Scientist: How does a nanobody grip a patch of greasy helices and loops with charged residues along its rim? The target is a bacterial type I site-specific deoxyribonuclease, possibly just one domain.

Target: MSPAAAPPATAAGPLTVALRLVADRIPRLRIQEGRISEQDTKRILITPAVEALGWDILDIDKVRNEYRHNSADNPVDYALFLNRSPVLFVEAKPLGHSLNDRKWIVQTINYANAAGVDWCVLTNGAEWRIYI

Starting nanobody: QVQLQESGGGLVQAGGSLRLSCAASGSISSLKNTGWYRQAPGKQREFVAISIGSLTYYAGSVKGRFTISRDNAKNTVYLQMNSLEPEDTAVYYCNVILNGQAYWGQGTQVTVSA

Structure prediction before any mutation:
Amino acid sequence: MSPAAAPPATAAGPLTVALRLVADRIPRLRIQEGRISEQDTKRILITPAVEALGWDILDIDKVRNEYRHNSADNPVDYALFLNRSPVLFVEAKPLGHSLNDRKWIVQTINYANAAGVDWCVLTNGAEWRIYI
Amino acid sequence: QVQLQESGGGLVQAGGSLRLSCAASGSISSLKNTGWYRQAPGKQREFVAISIGSLTYYAGSVKGRFTISRDNAKNTVYLQMNSLEPEDTAVYYCNVILNGQAYWGQGTQVTVSA
């Protein structure tokens, strides 16, 4: 067993490496006839990125898709949980979709406020925007 | 809080094999993002193998020779290293990412003699 100190800092930490590996899929998808569907974007880019951040997508207590905090809400694409409470909502758009208009996240922000969720994310798989 | 304990390093002749283990303990719910990194003398730390969900990724220099695996029941991550070369000599570090946080082991020395 080595008595050495913790590993030295690198230019790319493990989160960055993991997300880079998912992002390497993007150029090939863009070449294949432009943009892909929202469902394909979720499957190929967004869900793997959530997994890369260490969330167990198969654990219903940690990650829910199409989540409604209140039964009358429209669903959010992803809700991430800690200690049985939602902590992050994610709204997905197709890979080729521009994220520049705030209208794409407004409903999700309203749902997050009502649920006590501090963080919302809007993403098309290539670009990730964080709202507080 | 997660604690990682590596084992399985040592001295081996070129062409040999070693299996590294990384036992995770503490407040761990799953091993969905796990990996191995290494640092050779005088070099920056580099990734070796990463397992994310059902997908695995390898550095080009180890692809086909090294295999990452895990046993979720034992909260243990493995690195099977075959056809070892002197250039594989390094301190090997286990890494787990859980709920957005990265956890590291203390490292285990692997030395491959010609």
């Amino acid at each position: 067993m080595s008595p050495a100190a913790a590993p030295p800092a690198t230019a790319a930490g493990p989160l960055t490496v993991a997300l880079r590996l998912v992002a390497d899929r993007i150029p090939r998808l863009r070449i294949q006839e432009g943009r892909i569907s929202e469902q394909d974007t979720k499957r190929i880019l967004i869900t793997p990125a959530v997994e890369a951040l260490g969330w167990d997508i198969l654990d219903i207590d940690k990650v829910r898709n199409e989540y409604r905090h209140n039964s009358a809400d429209n669903p959010v694409d992803y809700a991430l949980f800690l200690n049985r409470s939602p902590v992050l909502f994610v709204e997905a758009k197709p890979l080729g979709h521009s994220l520049n208009d705030r209208k794409w996240i407004v409903q999700t922000i309203n749902y997050a406020n009502a649920a006590g969720v501090d963080w919302c994310v809007l993403t098309n798989g290539a670009e990730w925007r964080i709202y507080i | 809080q997660v604690q990682l304990q590596e084992s399985g390093g040592g001295l081996v002749q070129a062409g040999g094999s070693l299996r590294l283990s990384c036992a995770a303990s503490g407040s761990i719910s799953s091993l969905k993002n796990t990996g191995w990194y290494r640092q050779a003398p005088g070099k920056q730390r580099e990734f070796v193998a990463i397992s994310i969900g059902s997908l695995t990724y390898y550095a080009g220099s180890v692809k086909g020779r090294f295999t990452i695996s895990r046993d979720n029941a034992k909260n243990t991550v493995y690195l099977q290293m075959n056809s070892l070369e002197p250039e594989d000599t390094a301190v090997y570090y286990c890494n787990v990412i859980l709920n957005g946080q990265a956890y590291w082991g203390q490292g285990t020395q692997v030395t491959v003699s010609a």

Colleague: It has to cover nonpolar side chains while giving polar groups a partner. All structures and outcomes here are model predictions, untested by experiment. Numbering runs sequentially along each chain, without an antibody scheme.

Initially, the nanobody's CDR3 lies across target P14, L15 and L53 to W55. CDR2 meets the helix bearing target V17, L21 and R25, CDR1 reaches target A52 and D56, and the framework supports the target's proline-rich N-terminal stretch.

Scientist: What do N95->Y and G100->F do together in CDR3?

Colleague: Predicted affinity rises, and this mutant becomes the template, the design that further substitutions are made on and compared with. F100 keeps glycine's backbone hydrogen bond to target L53 and adds a ring against target L53 and W55. Y95 touches target P14, as asparagine did. The added nonpolar contact is a plausible cause, though the substitutions aren't separated.

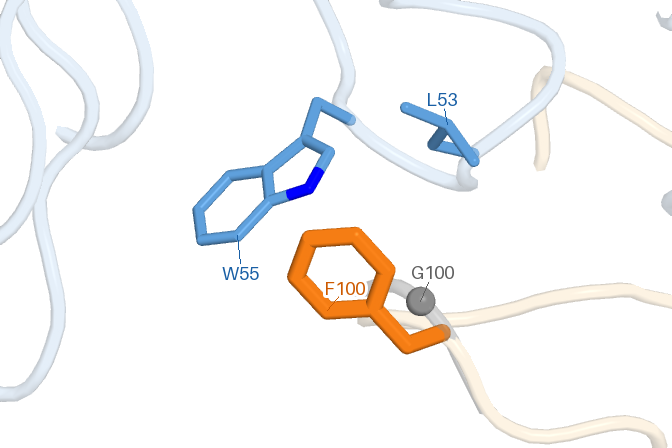
G100->F beside target L53 and W55, with the old side chain gray, the new one orange and target residues blue. Throughout, dashed lines are the polar contacts of just the one model drawn; the description keeps to bonds found in a majority of the models.

Scientist: And Y57->I in CDR2, with I97->Y and F100->Y in CDR3?

Colleague: That mutant scores far below the template and is dropped. It has no reliable predicted placement, so its contacts are unknown. In the template, Y57 meets target L21 and R25, while I97 and F100 cover nonpolar residues around target L53. Bulk or hydroxyls may fit poorly there, but no single substitution can be blamed.

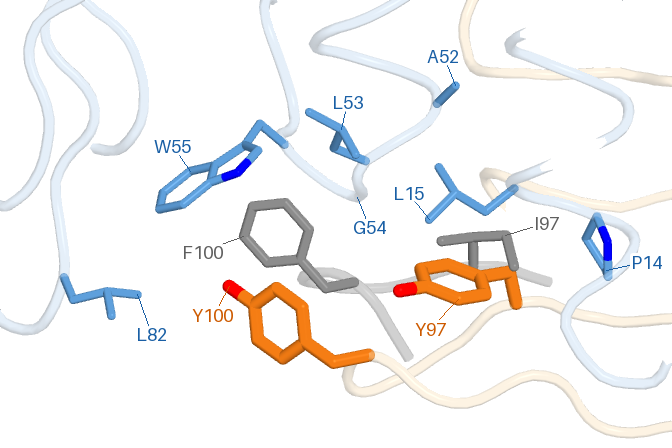
I97->Y and F100->Y near target P14, L15, L53 and W55.

Scientist: What about Y57->T, with the reversions Y95->N and F100->G?

Colleague: They are predicted to weaken binding greatly, so the template stays. The complex is too uncertain to read. This is the starting nanobody except for T57, which suggests that tyrosine's reach to target L21 and R25 matters, although the F100 ring is also gone.

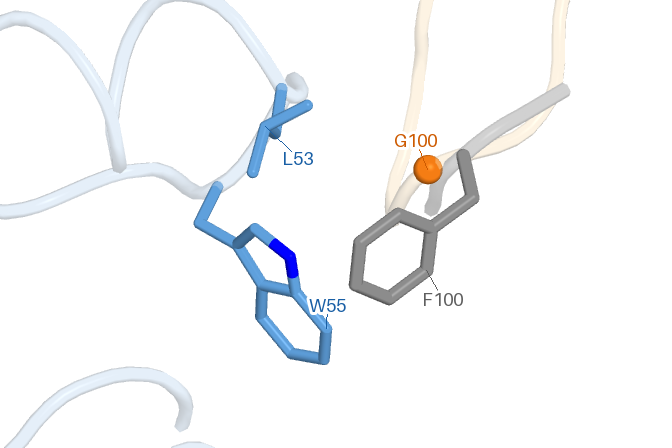
F100->G beside target L53 and W55.

Scientist: What does N33->S do alone in CDR1?

Colleague: It is expected to enhance affinity greatly, and it joins the template. Like asparagine, serine touches target A52 and hydrogen-bonds to its backbone. Elsewhere, binder I50, N99 and A102 gain contacts with target A18, W55 and P14 respectively, while binder K32 loses its salt bridge to target D56. A shorter side chain may let the surfaces settle together, but the local contacts don't explain so large a gain.

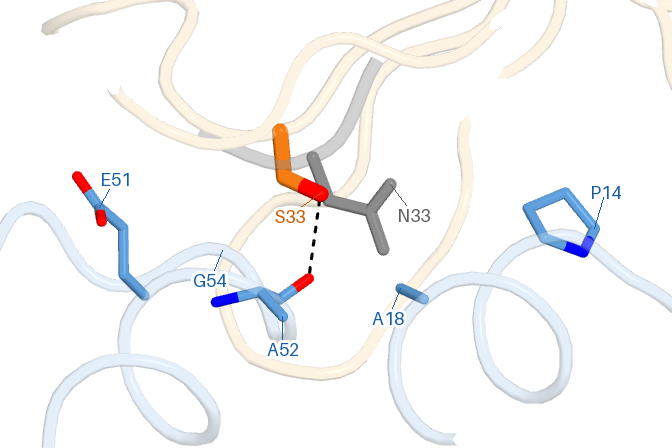
N33->S near target A18, E51, A52 and G54.

Scientist: Suppose S30->Y in CDR1 comes with Y57->I and F100->V?

Colleague: Predicted affinity falls sharply, and none is kept. No dependable binding geometry emerges. The template's S30 hydrogen-bonds to target D56, Y57 rests on target L21, and F100 spans target L53, W55 and L80. Replacing a small polar residue and both rings may disturb several supports at once.

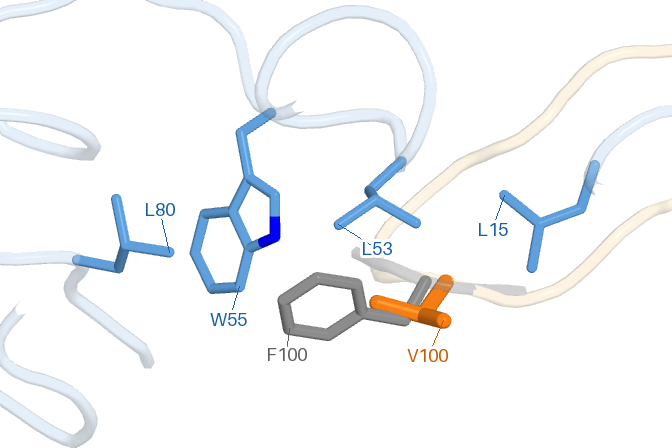
F100->V among target L15, L53, W55 and L80.

Scientist: How does L98->F fare in CDR3?

Colleague: It scores below the template, which keeps leucine. Either side chain only grazes target L53 and G54, so the ring finds little to cover. Binder S30 gains some packing against target D56, but binder A102 loses target P14, perhaps through a shift of the loop.

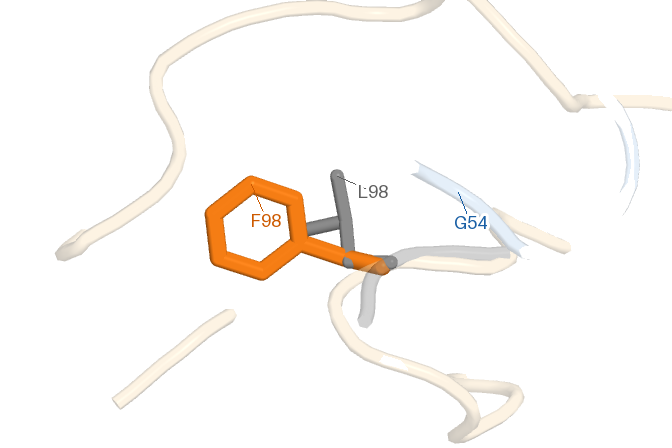
L98->F beside target G54.

Scientist: And S33->V with A102->W in CDR3?

Colleague: The pair is expected to reduce affinity greatly and is discarded. Its position on the target is uncertain. Valine lacks a hydroxyl to offer the backbone of target A52, and tryptophan may crowd target P14 where alanine fits. Either could be responsible.

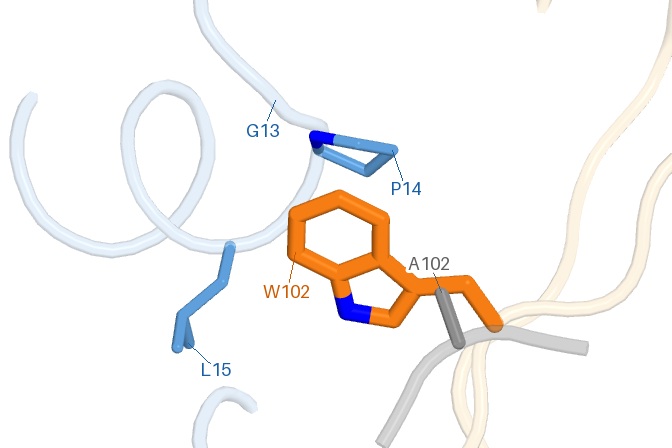
A102->W near target G13, P14 and L15.

Scientist: What happens with K32->R in CDR1, L55->S in CDR2 and Y95->N?

Colleague: This mutant scores above the template and replaces it. Lysine touched only target D56, whereas arginine forms salt bridges with target E51 and D56 and touches target L58. Binder S55 hydrogen-bonds to target R25, which leucine merely brushed, and binder Y57 regains its bond there. N95 still meets target P14, though binder Y37 loses hydrogen bonds to the nearby target backbone. Better pairing at the charged rim may help, but the credit can't be divided.

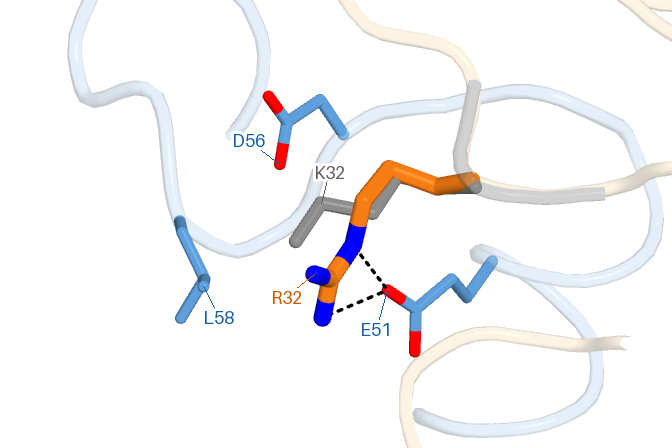
K32->R beside target E51, D56 and L58.

Scientist: What about tyrosines throughout, with R32->Y, N95->Y and F100->Y?

Colleague: Predicted affinity falls steeply, leaving the template unchanged. Y32 touches target D56 but forms no salt bridges, and Y95 adds no new partner. Y100 keeps target L53 and W55 but loses target L80 and L88, which phenylalanine reaches in this template. A hydroxyl may be unwelcome among those leucines, though that effect isn't isolated.

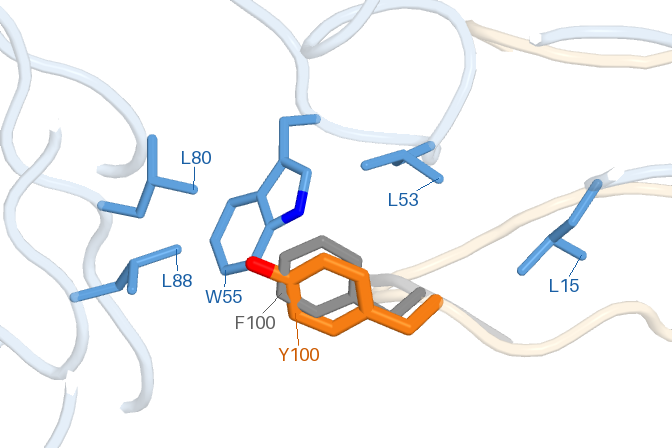
F100->Y among target L15, L53, W55, L80 and L88.

Scientist: And Y57->W alone?

Colleague: It scores about level with the template, so tyrosine stays. Tryptophan still covers target L21 but gives up the hydrogen bond to target R25. That bond therefore looks dispensable here. The ring may matter more, since the isoleucine and threonine mutants fared badly, albeit with other substitutions present.

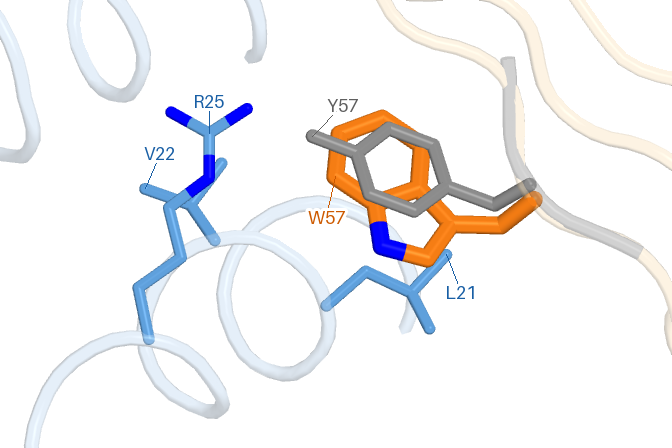
Y57->W near target L21, V22 and R25.

Scientist: What follows from reverting S33->N and F100->G?

Colleague: Together they are predicted to weaken binding, and neither is adopted. The hydrogen bonds to the backbones of target A52 and L53 survive, but glycine abandons the side-chain packing against target L53, W55, L80 and L88. That loss probably contributes, as may asparagine, which already compared poorly with serine.

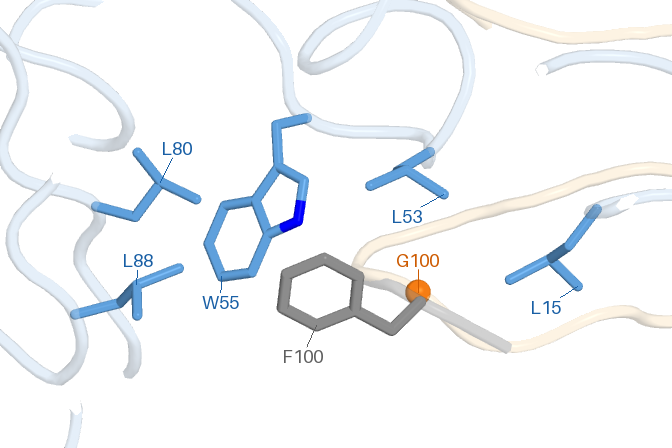
F100->G among target L15, L53, W55, L80 and L88.

Scientist: How about R32->K by itself?

Colleague: Predicted affinity barely moves, and arginine remains. Lysine makes a salt bridge with target D56 but loses target E51 and L58, and binder S30 loses its hydrogen bond to target D56. Arginine's wider network thus seems to add little, so the earlier gain may owe more to L55->S or Y95->N.

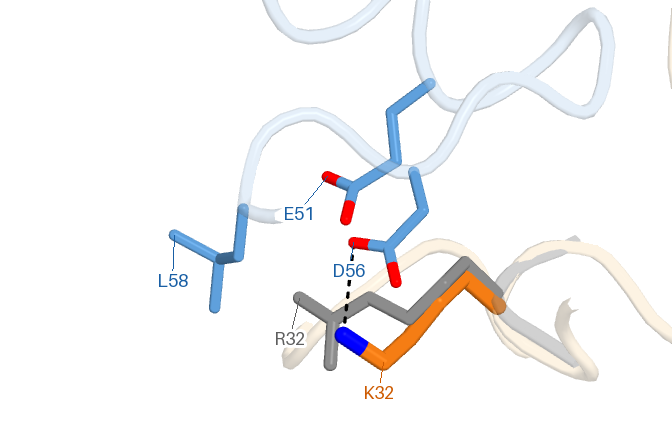
R32->K beside target E51, D56 and L58.

Scientist: What does G53->A do in the binder's CDR2?

Colleague: It is expected to leave affinity much the same and isn't carried forward. The methyl group rests against target E51, which glycine scarcely reached, while binder R32 loses its packing there. One contact may simply replace another.

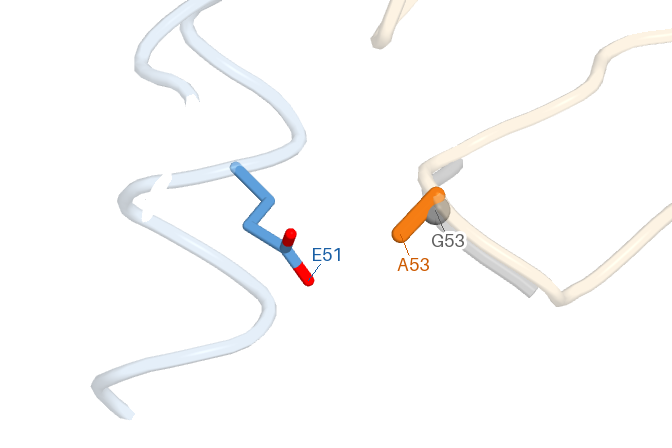
Binder G53->A beside target E51.

Scientist: And N95->Y, I97->T and L98->F, all in CDR3?

Colleague: The mutant scores far below the template and is set aside. Threonine keeps target L15 and L53 and touches target G54, but loses target P14. Y95 and F98 find no new partners, while binder N99 and F100 lose target L82 and L80 respectively. A smaller, more polar residue at 97 may loosen the nonpolar core, though L98->F was already unfavorable alone.

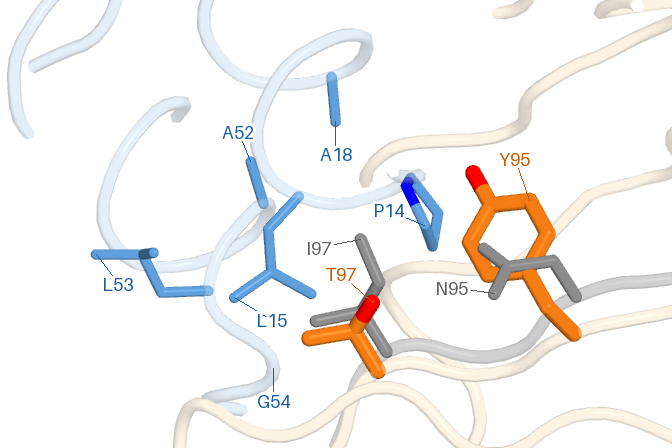
I97->T and N95->Y near target P14, L15, A18 and L53.

Scientist: What about I97->H with F100->I?

Colleague: These are predicted to weaken binding greatly, so the template stands. Histidine still touches target P14 and L15 and adds a hydrogen bond to the L15 backbone, but loses target L53. I100 retains only its backbone bond to target L53. The new polar contact apparently can't make up for so much lost packing.

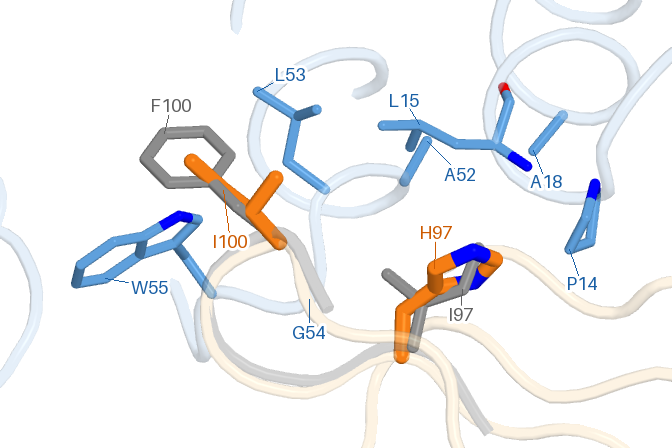
I97->H and F100->I near target P14, L15, L53 and W55.

Scientist: Which design comes out best overall?

Colleague: The template carrying K32->R, N33->S, L55->S and G100->F, with N95 restored. It scores far above the starting nanobody, and its predicted interface is confident.

Final nanobody: QVQLQESGGGLVQAGGSLRLSCAASGSISSLRSTGWYRQAPGKQREFVAISIGSSTYYAGSVKGRFTISRDNAKNTVYLQMNSLEPEDTAVYYCNVILNFQAYWGQGTQVTVSA

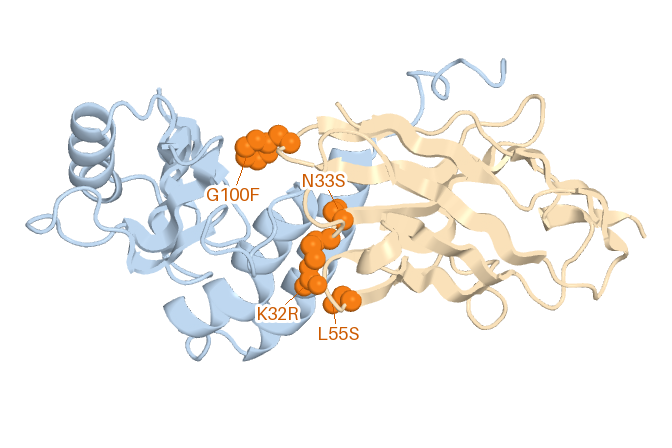
The final complex, with the target pale blue, the binder pale orange and side chains differing from the start as orange spheres.

Scientist: So what does this target want from a binder?

Colleague: The predictions favor a nonpolar CDR3 core, with I97 against target P14, L15 and L53, and F100 against target L53, W55, L80 and L88. Backbone hydrogen bonds from binder N99 and F100 accompany that packing, and binder F47, I50 and I52 cover the target helix around V17 and A18.

At binder position 33, they favor a small hydrogen-bonding serine, the clearest single gain. Around the rim, they favor lysine or arginine at 32 facing target D56, an aromatic ring at 57 over target L21, and possibly serine at 55 facing target R25.

They argue against phenylalanine at binder position 98. Polar replacements at 97, departures from phenylalanine at 100 and bulk at 30 or 102 also look best avoided, though that evidence comes only from combined substitutions.